User: The target is the ATP synthase epsilon chain from a Rickettsiales bacterium: MITEIVSPSKIIFSENIDFIILPGEEGDLGIFDKHTPTITNLRIGLIYIYKDSSLFKLFLISKGVCEITEEKCTILTEEAEDTNDIKIEVMKKLLSENKKNKIVEQKIKALENKYYS

The starting binder is a nanobody: EVQLLESGGGLVQPGGSLRLSCAASGRTSSLLLMGWFRQAPGKGREFVATIILEPGVTYYGDSVKGRFTISRDNSKNTAYLQMNSLRAEDTAVYYCAAGTGFSFNLESAESYDYWGQGTQVTVSS

Structure prediction before any mutation:
Amino acid sequence: MITEIVSPSKIIFSENIDFIILPGEEGDLGIFDKHTPTITNLRIGLIYIYKDSSLFKLFLISKGVCEITEEKCTILTEEAEDTNDIKIEVMKKLLSENKKNKIVEQKIKALENKYYS
Amino acid sequence: EVQLLESGGGLVQPGGSLRLSCAASGRTSSLLLMGWFRQAPGKGREFVATIILEPGVTYYGDSVKGRFTISRDNSKNTAYLQMNSLRAEDTAVYYCAAGTGFSFNLESAESYDYWGQGTQVTVSS
């Protein structure tokens, strides 16, 4: 299925992939090709993208929405970052300077709890 | 129609190990995921672990991550749950579940179409 991750300013990711796990508001969602059309809300968390039976990309997103059709999965979010580009130590310093920053706290929690497959 | 049969439950001391098996039979070619849920006395059903049969991706509930391992055999008709470092709070009836949907919530019982009868695990101090 064609999968896109889109922010207000640009397309962050656009590729044909096999399987995706999304951070749905009510729990993690697995999606294969040939699924029924739906729209679902996403929490702050990780998107696991699989291609050729292996993990291809791992993105950290802010809150967002996934629009799913038979041929396309479109993720709309204000922020998406490839986890390979994230320096968690910098994020932990920001949290120590303002311990009430729930967004940064949730992002750190997601990064520390990532799954291997 | 798919039938699920659990085995391997029993009594074990804290810190011990057990391995559960779930054998699927019938029209198993439609299965996309197999997993385990548990229910302790007086509590609701809790997600334990699931495996997405292709490509073999595993996913665990927070309470068992690092202690339990889910796997499958080569035929993808049998799922295993290796339970290590068992604790009293792991005492429950363990249910095998299987799903056929192309989209699913990994932790939601509603994503699983077929259920076993359950096997008792008791961790006694």

How does it sit?

Expert: Every structure and binding outcome here is a prediction, untested by experiment. Numbering runs sequentially along each chain, with no antibody scheme.

The binder's CDR3 runs along the target's residues 26 to 35. Its Phe102, Phe104 and Leu106 make backbone-to-backbone hydrogen bonds with target Phe32, Gly30 and Asp28 respectively, much as paired strands do. The target's Phe19 and Phe32 form a hydrophobic patch under binder Ile52 and Phe104, with Leu32 of CDR1 also against Phe32. In CDR2, Pro55, Val57 and Tyr59 meet target Ser53, Tyr50 and Tyr115 respectively.

Each step changes the reference, meaning the best design so far.

User: Does Pro55Lys + Ser103Gly + Leu106Arg leave binding unchanged?

Expert: No, predicted binding drops sharply, and the reference stays. The variant has no reliable pose, so its contacts are unknown. It trades the rigid proline beside target Ser53 and the leucine at target Asp28 for long, charged side chains, while glycine may loosen CDR3. Any of these could be responsible.

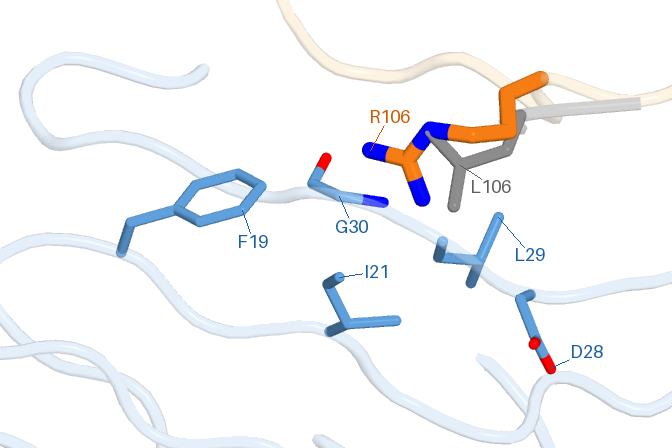
Leu106Arg laid onto the reference pose near target Asp28, Leu29 and Gly30, with the old side chain gray, the new one orange and target residues blue. In every panel, a dashed line is a polar contact in that particular model; the text follows the consensus of the predictions, so the two can differ.

User: Which direction does binding move with Pro55His + Tyr59Phe + Phe102Ile?

Expert: Downward, by prediction. The binder gives up the proline at target Ser53, the hydroxyl of the tyrosine beside target Tyr115, and the ring lying against target Phe32, Lys34 and His35. With no dependable pose, these effects cannot be separated.

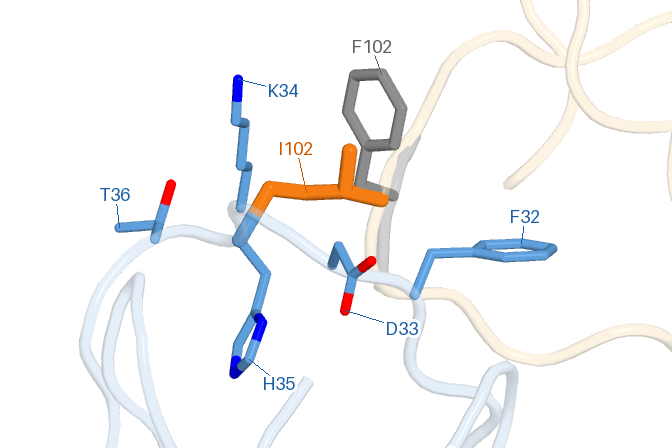
Phe102Ile beside target Phe32, Asp33, Lys34 and His35.

User: Is Leu106Asn worth making?

Expert: Probably not; binding is predicted to fall, and the binder no longer docks convincingly. Leucine's hydrogen bond to target Asp28 uses the backbone, which asparagine also has. That suggests the side chain matters too, with a polar amide suiting this spot less than a hydrocarbon.

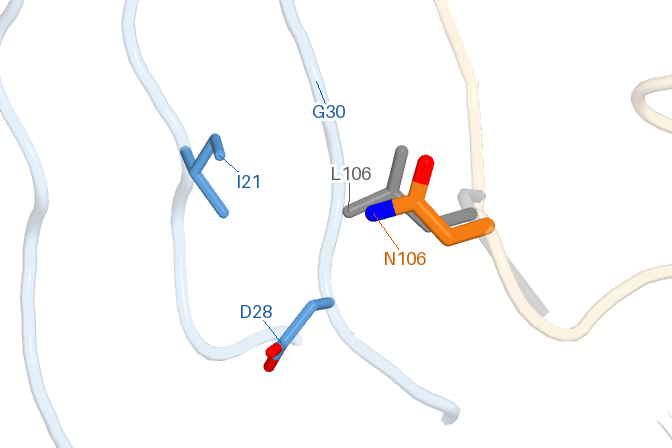
Leu106Asn laid onto the reference pose near target Ile21, Asp28 and Gly30.

User: Might the Ile52Phe + Tyr59Phe + Ser103Lys variant bind more poorly?

Expert: Yes, much poorer binding is expected, with no trustworthy pose. Binder Ile52 rests on target Phe19 and Phe32, and Ser103 only grazes target Gly30, Ile31 and His35. Larger side chains might crowd either place, but the hydroxyl lost from binder position 59 could also contribute.

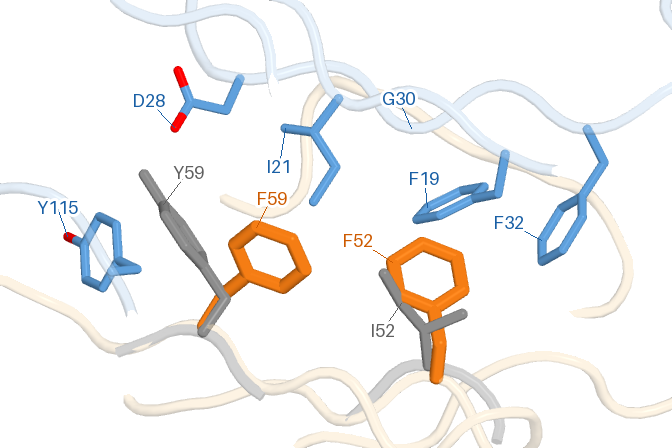
Tyr59Phe and Ile52Phe laid onto the reference pose near target Phe19, Phe32 and Tyr115.

User: What does Ile52Leu + Ser103Gly + Phe104Trp do to the bound state?

Expert: It is predicted to be strongly destabilised, and the pose is uncertain. Both binder residues covering target Phe19 and Phe32 change shape, while glycine adds flexibility to the stretch that pairs with the target's backbone. A poorer fit is plausible, though no change is isolated.

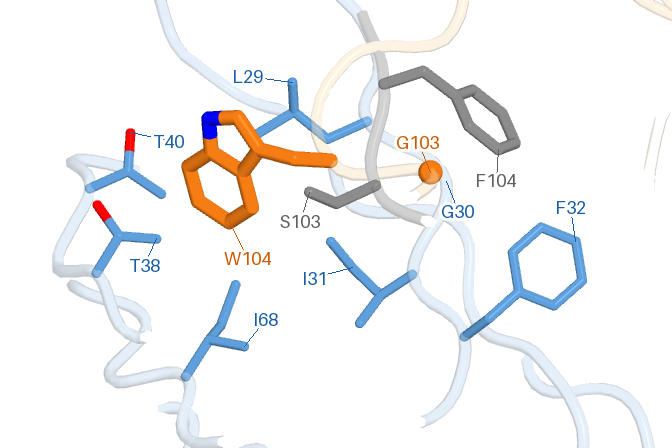
Phe104Trp and Ser103Gly near target Gly30, Ile31 and Phe32.

User: Does binding stay the same with Thr58Lys + Tyr59Arg + Leu106Val?

Expert: No, predicted binding rises greatly, and this becomes the reference. Where tyrosine rested on target Tyr115, Arg59 lies against Tyr115 and Tyr116, hydrogen bonds to Tyr116 and forms a salt bridge with Asp28. Arginine's flat, positive end suits aromatic rings beside an acid.

Binder Val106 keeps the backbone bond to target Asp28 and now also nestles against that residue. Lys58, like threonine, only brushes the target, and framework Lys65 loses contact with target Tyr115. Arg59 looks the likeliest contributor, but the changes come together.

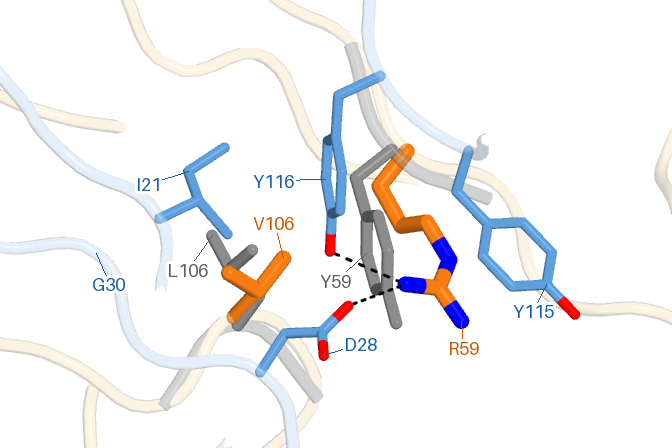
Tyr59Arg and Leu106Val with target Asp28, Tyr115 and Tyr116.

User: Which way does binding go with Ile52Tyr + Val57Ala + Phe104Trp?

Expert: Steeply downward in the prediction, so the reference stays. Binder Tyr52 keeps target Phe19 and Phe32 and reaches Gly30, while Trp104 leaves all of these for Leu29, losing its backbone bond. Ala57 retains target Tyr50 but not Tyr116. The hydrogen bonds from binder Phe102 to target Phe32 and from Asn105 to target Glu26 also vanish. The enlarged rings may be competing for space and displacing CDR3.

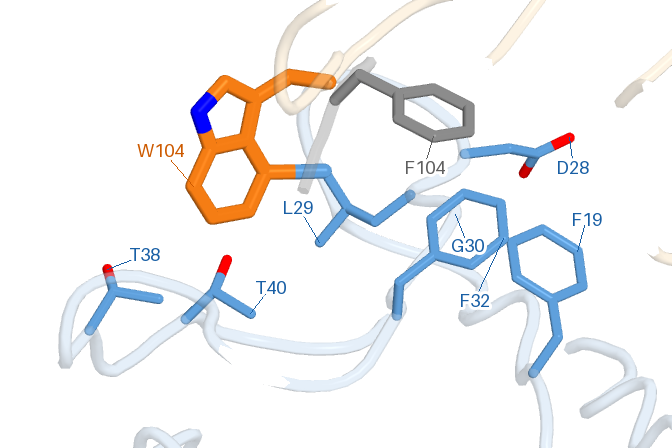
Phe104Trp near target Phe19, Leu29, Gly30 and Phe32.

User: Would Phe102His be worthwhile?

Expert: Probably, yes. A gain in binding is predicted, and it joins the reference. Histidine keeps phenylalanine's backbone bond to target Phe32 and its contacts with Phe32, Lys34 and His35, and adds a hydrogen bond to the backbone of Asp33. A flat ring with polar nitrogens seems well suited to this polar target loop.

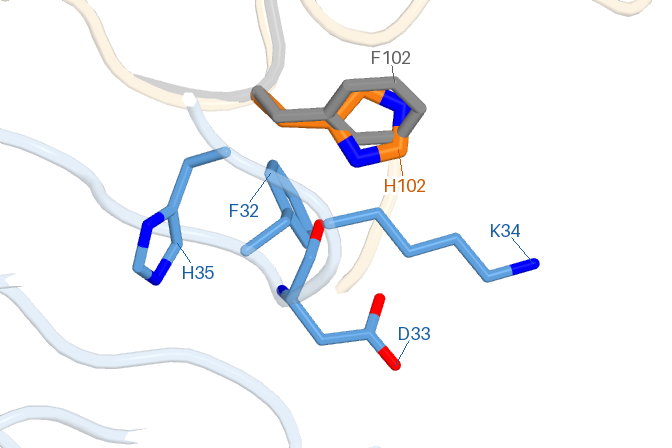
Phe102His beside target Phe32, Asp33, Lys34 and His35.

User: Should Leu32Tyr + Pro55Gly + Val57Ile be expected to weaken binding?

Expert: Yes, far weaker binding is expected. Binder Tyr32 still meets target Phe32, and Ile57 adds target Phe19 to valine's Tyr50 and Tyr116. But Pro55, by now seated against target Phe19, Tyr50 and Ser53, gives way to a glycine that scarcely reaches Ser53, and binder Glu54 loses its hydrogen bond to that serine. Losing proline's contacts and stiffness is a plausible cause.

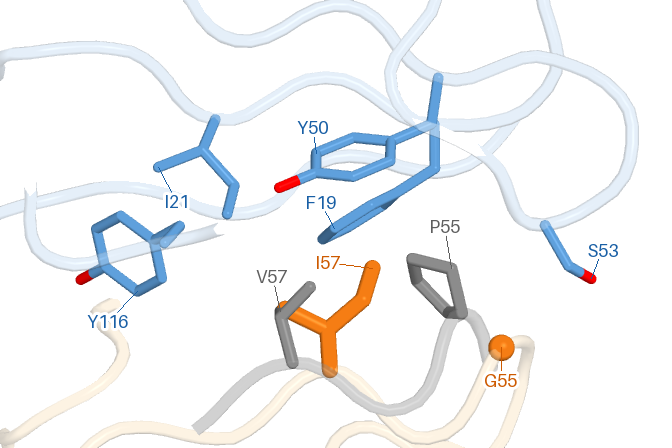
Val57Ile and Pro55Gly near target Phe19, Tyr50, Ser53 and Tyr116.

User: How would you characterise the impact of Phe104Tyr on the bound state?

Expert: The modelled bound state is strongly destabilised. The contacts do not explain it: tyrosine touches target Phe19, Gly30 and Phe32 and keeps the backbone bond to Gly30, just as phenylalanine does. Perhaps the added hydroxyl is costly to bury in such nonpolar surroundings.

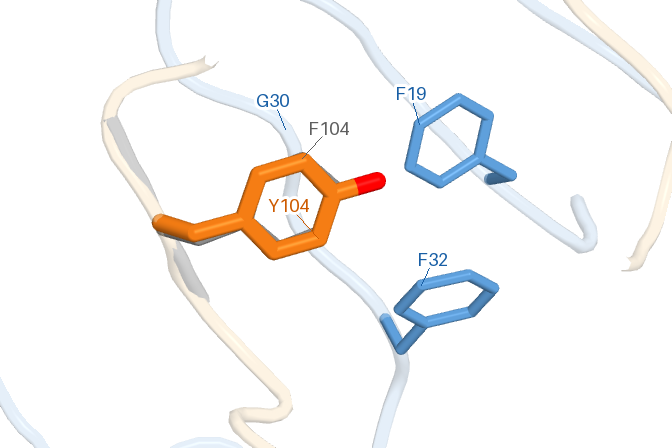
Phe104Tyr with target Phe19, Gly30 and Phe32.

User: Is binding unaffected by Glu54Pro + Arg59Tyr + Phe104Gly?

Expert: No, predicted binding falls a long way, and no credible pose emerges. The changes remove the glutamate bonded to target Ser53, the arginine paired with target Asp28, and the ring covering target Phe19 and Phe32. Each loss could hurt, and their shares are unknown.

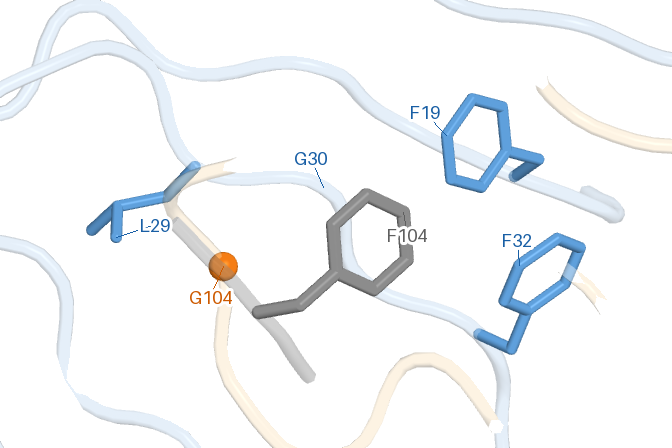
Phe104Gly laid onto the reference pose near target Phe19, Gly30 and Phe32.

User: Where does Lys58Thr + Ser103Ala + Asn105Leu take binding?

Expert: Upward, by prediction, making this the reference. Binder position 58 returns to threonine and still only skims target Tyr115 and Tyr116, so the lysine appears dispensable. Ala103, like serine, makes only light contact around target Gly30 and Ile31. Leu105 gives up asparagine's hydrogen bond to the backbone of target Glu26, but lies against Glu26 and Leu29 as well as Gly27. Broader nonpolar contact may outweigh that bond, though leucine is not tested alone.

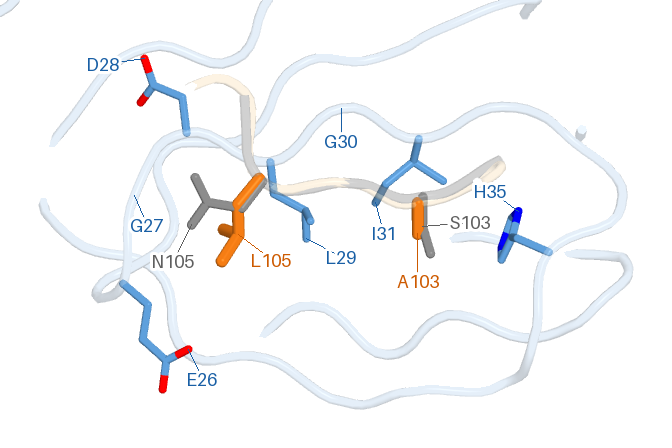
Asn105Leu and Ser103Ala along target Glu26, Gly27, Leu29, Gly30 and Ile31.

User: Is Phe104Val worth trying?

Expert: Probably not; weaker binding is predicted. Valine keeps the backbone bond and contact with target Gly30 but no longer reaches Phe19 or Phe32. Binder His102 also loses its side contact with target Phe32 and its bond to Asp33, and Pro55 slips off target Phe19. The phenyl ring seems both to fill the patch and to steady its neighbours.

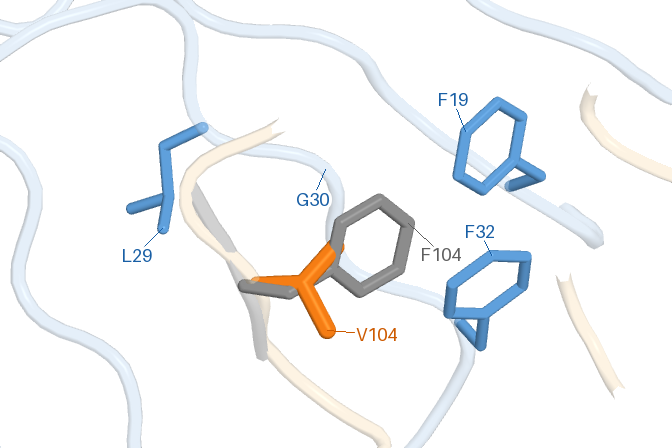
Phe104Val near target Phe19, Gly30 and Phe32.

User: Might Leu32Tyr + Ile52Leu + Pro55Glu bind less well?

Expert: Yes, it is expected to bind much less well. Binder Tyr32 and Leu52 keep their predecessors' partners, but Glu55 abandons target Phe19, Tyr50 and Ser53 for Phe32. Binder His102 also stops lying against target Phe32 and His35. A charged side chain may be a poor substitute for proline among aromatic rings, although the other changes could share the blame.

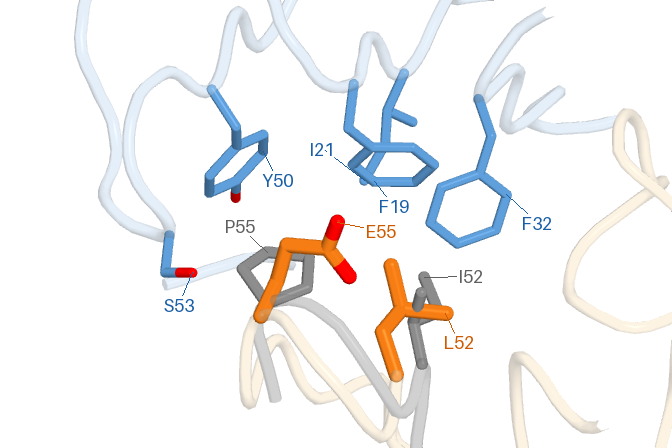
Pro55Glu and Ile52Leu near target Phe19, Phe32, Tyr50 and Ser53.

User: How does Leu32Lys + Ile52Phe + Phe104Met affect the bound state?

Expert: It is predicted to be destabilised. Binder Lys32 still touches target Phe32, and Phe52 extends its reach to target Ile21 and Tyr116. Met104 keeps target Phe32 and the backbone bond to Gly30 but loses Phe19. The salt bridge from binder Arg59 to target Asp28 breaks, as does the bond from His102 to target Asp33. The extra hydrophobic contact apparently does not make up for these losses.

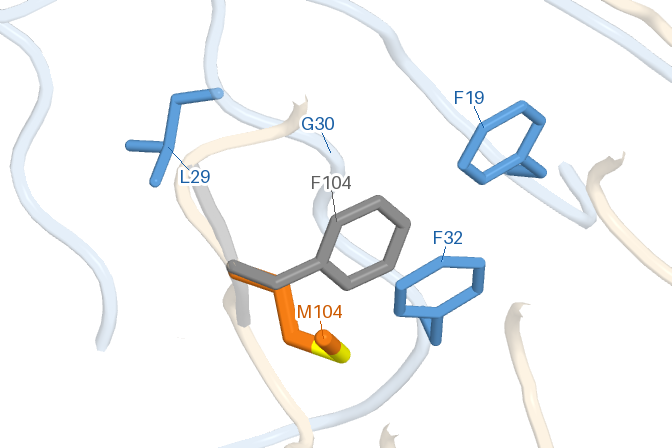
Phe104Met near target Phe19, Gly30 and Phe32.

User: Does Val106Pro leave binding as it is?

Expert: No, predicted binding goes down. Proline loses valine's backbone bond and close contact with target Asp28, and binder Leu105 loses contact with target Glu26. Proline has no backbone NH to donate, which probably disrupts the strand-like pairing.

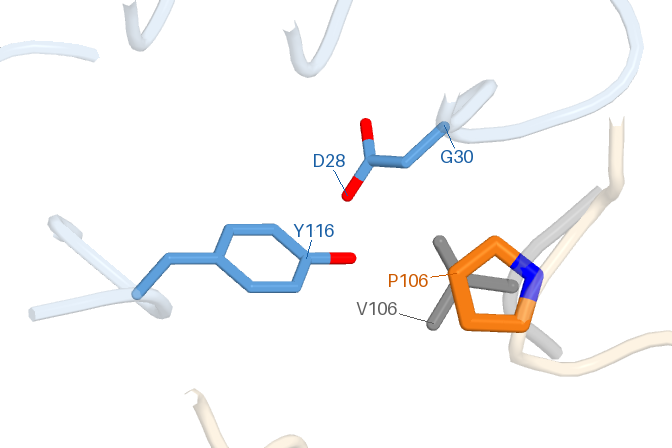
Val106Pro near target Asp28, Gly30 and Tyr116.

User: Which design comes out best?

Expert: The one carrying Tyr59Arg + Phe102His + Ser103Ala + Asn105Leu + Leu106Val, which has a confidently modelled interface and is predicted to bind far better than the start: EVQLLESGGGLVQPGGSLRLSCAASGRTSSLLLMGWFRQAPGKGREFVATIILEPGVTRYGDSVKGRFTISRDNSKNTAYLQMNSLRAEDTAVYYCAAGTGHAFLVESAESYDYWGQGTQVTVSS

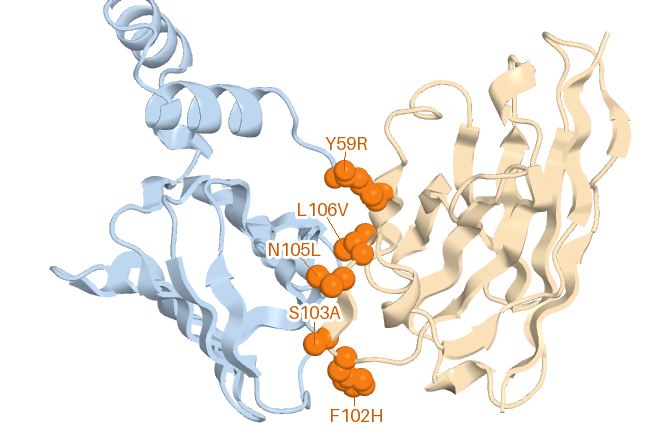
The final complex, with the target pale blue, the binder pale orange and side chains that differ from the start as orange spheres.

User: What does this target want from a binder?

Expert: The predictions favor a CDR3 whose positions 102, 104 and 106 pair with the backbone of target Phe32, Gly30 and Asp28. They prefer histidine at 102, where it also bonds to target Asp33. At 104 they prefer phenylalanine, covering target Phe19 and Phe32; tyrosine and valine each fare worse alone. At 106, valine serves well, while asparagine and proline are best avoided.

Arginine at binder 59, linking target Asp28 with Tyr115 and Tyr116, is favored, as are alanine at 103 and leucine at 105, though each arrives with other changes. Binder Leu32, Ile52, Pro55 and Val57 are worth keeping around the target's aromatic patch: every variant replacing one fares worse, always in combination. Binder Glu107 remains near the like-charged target Asp28, a possible repulsion that is untested. Above all, the predictions discourage added bulk or lost packing that disturbs the backbone pairing or the salt bridge.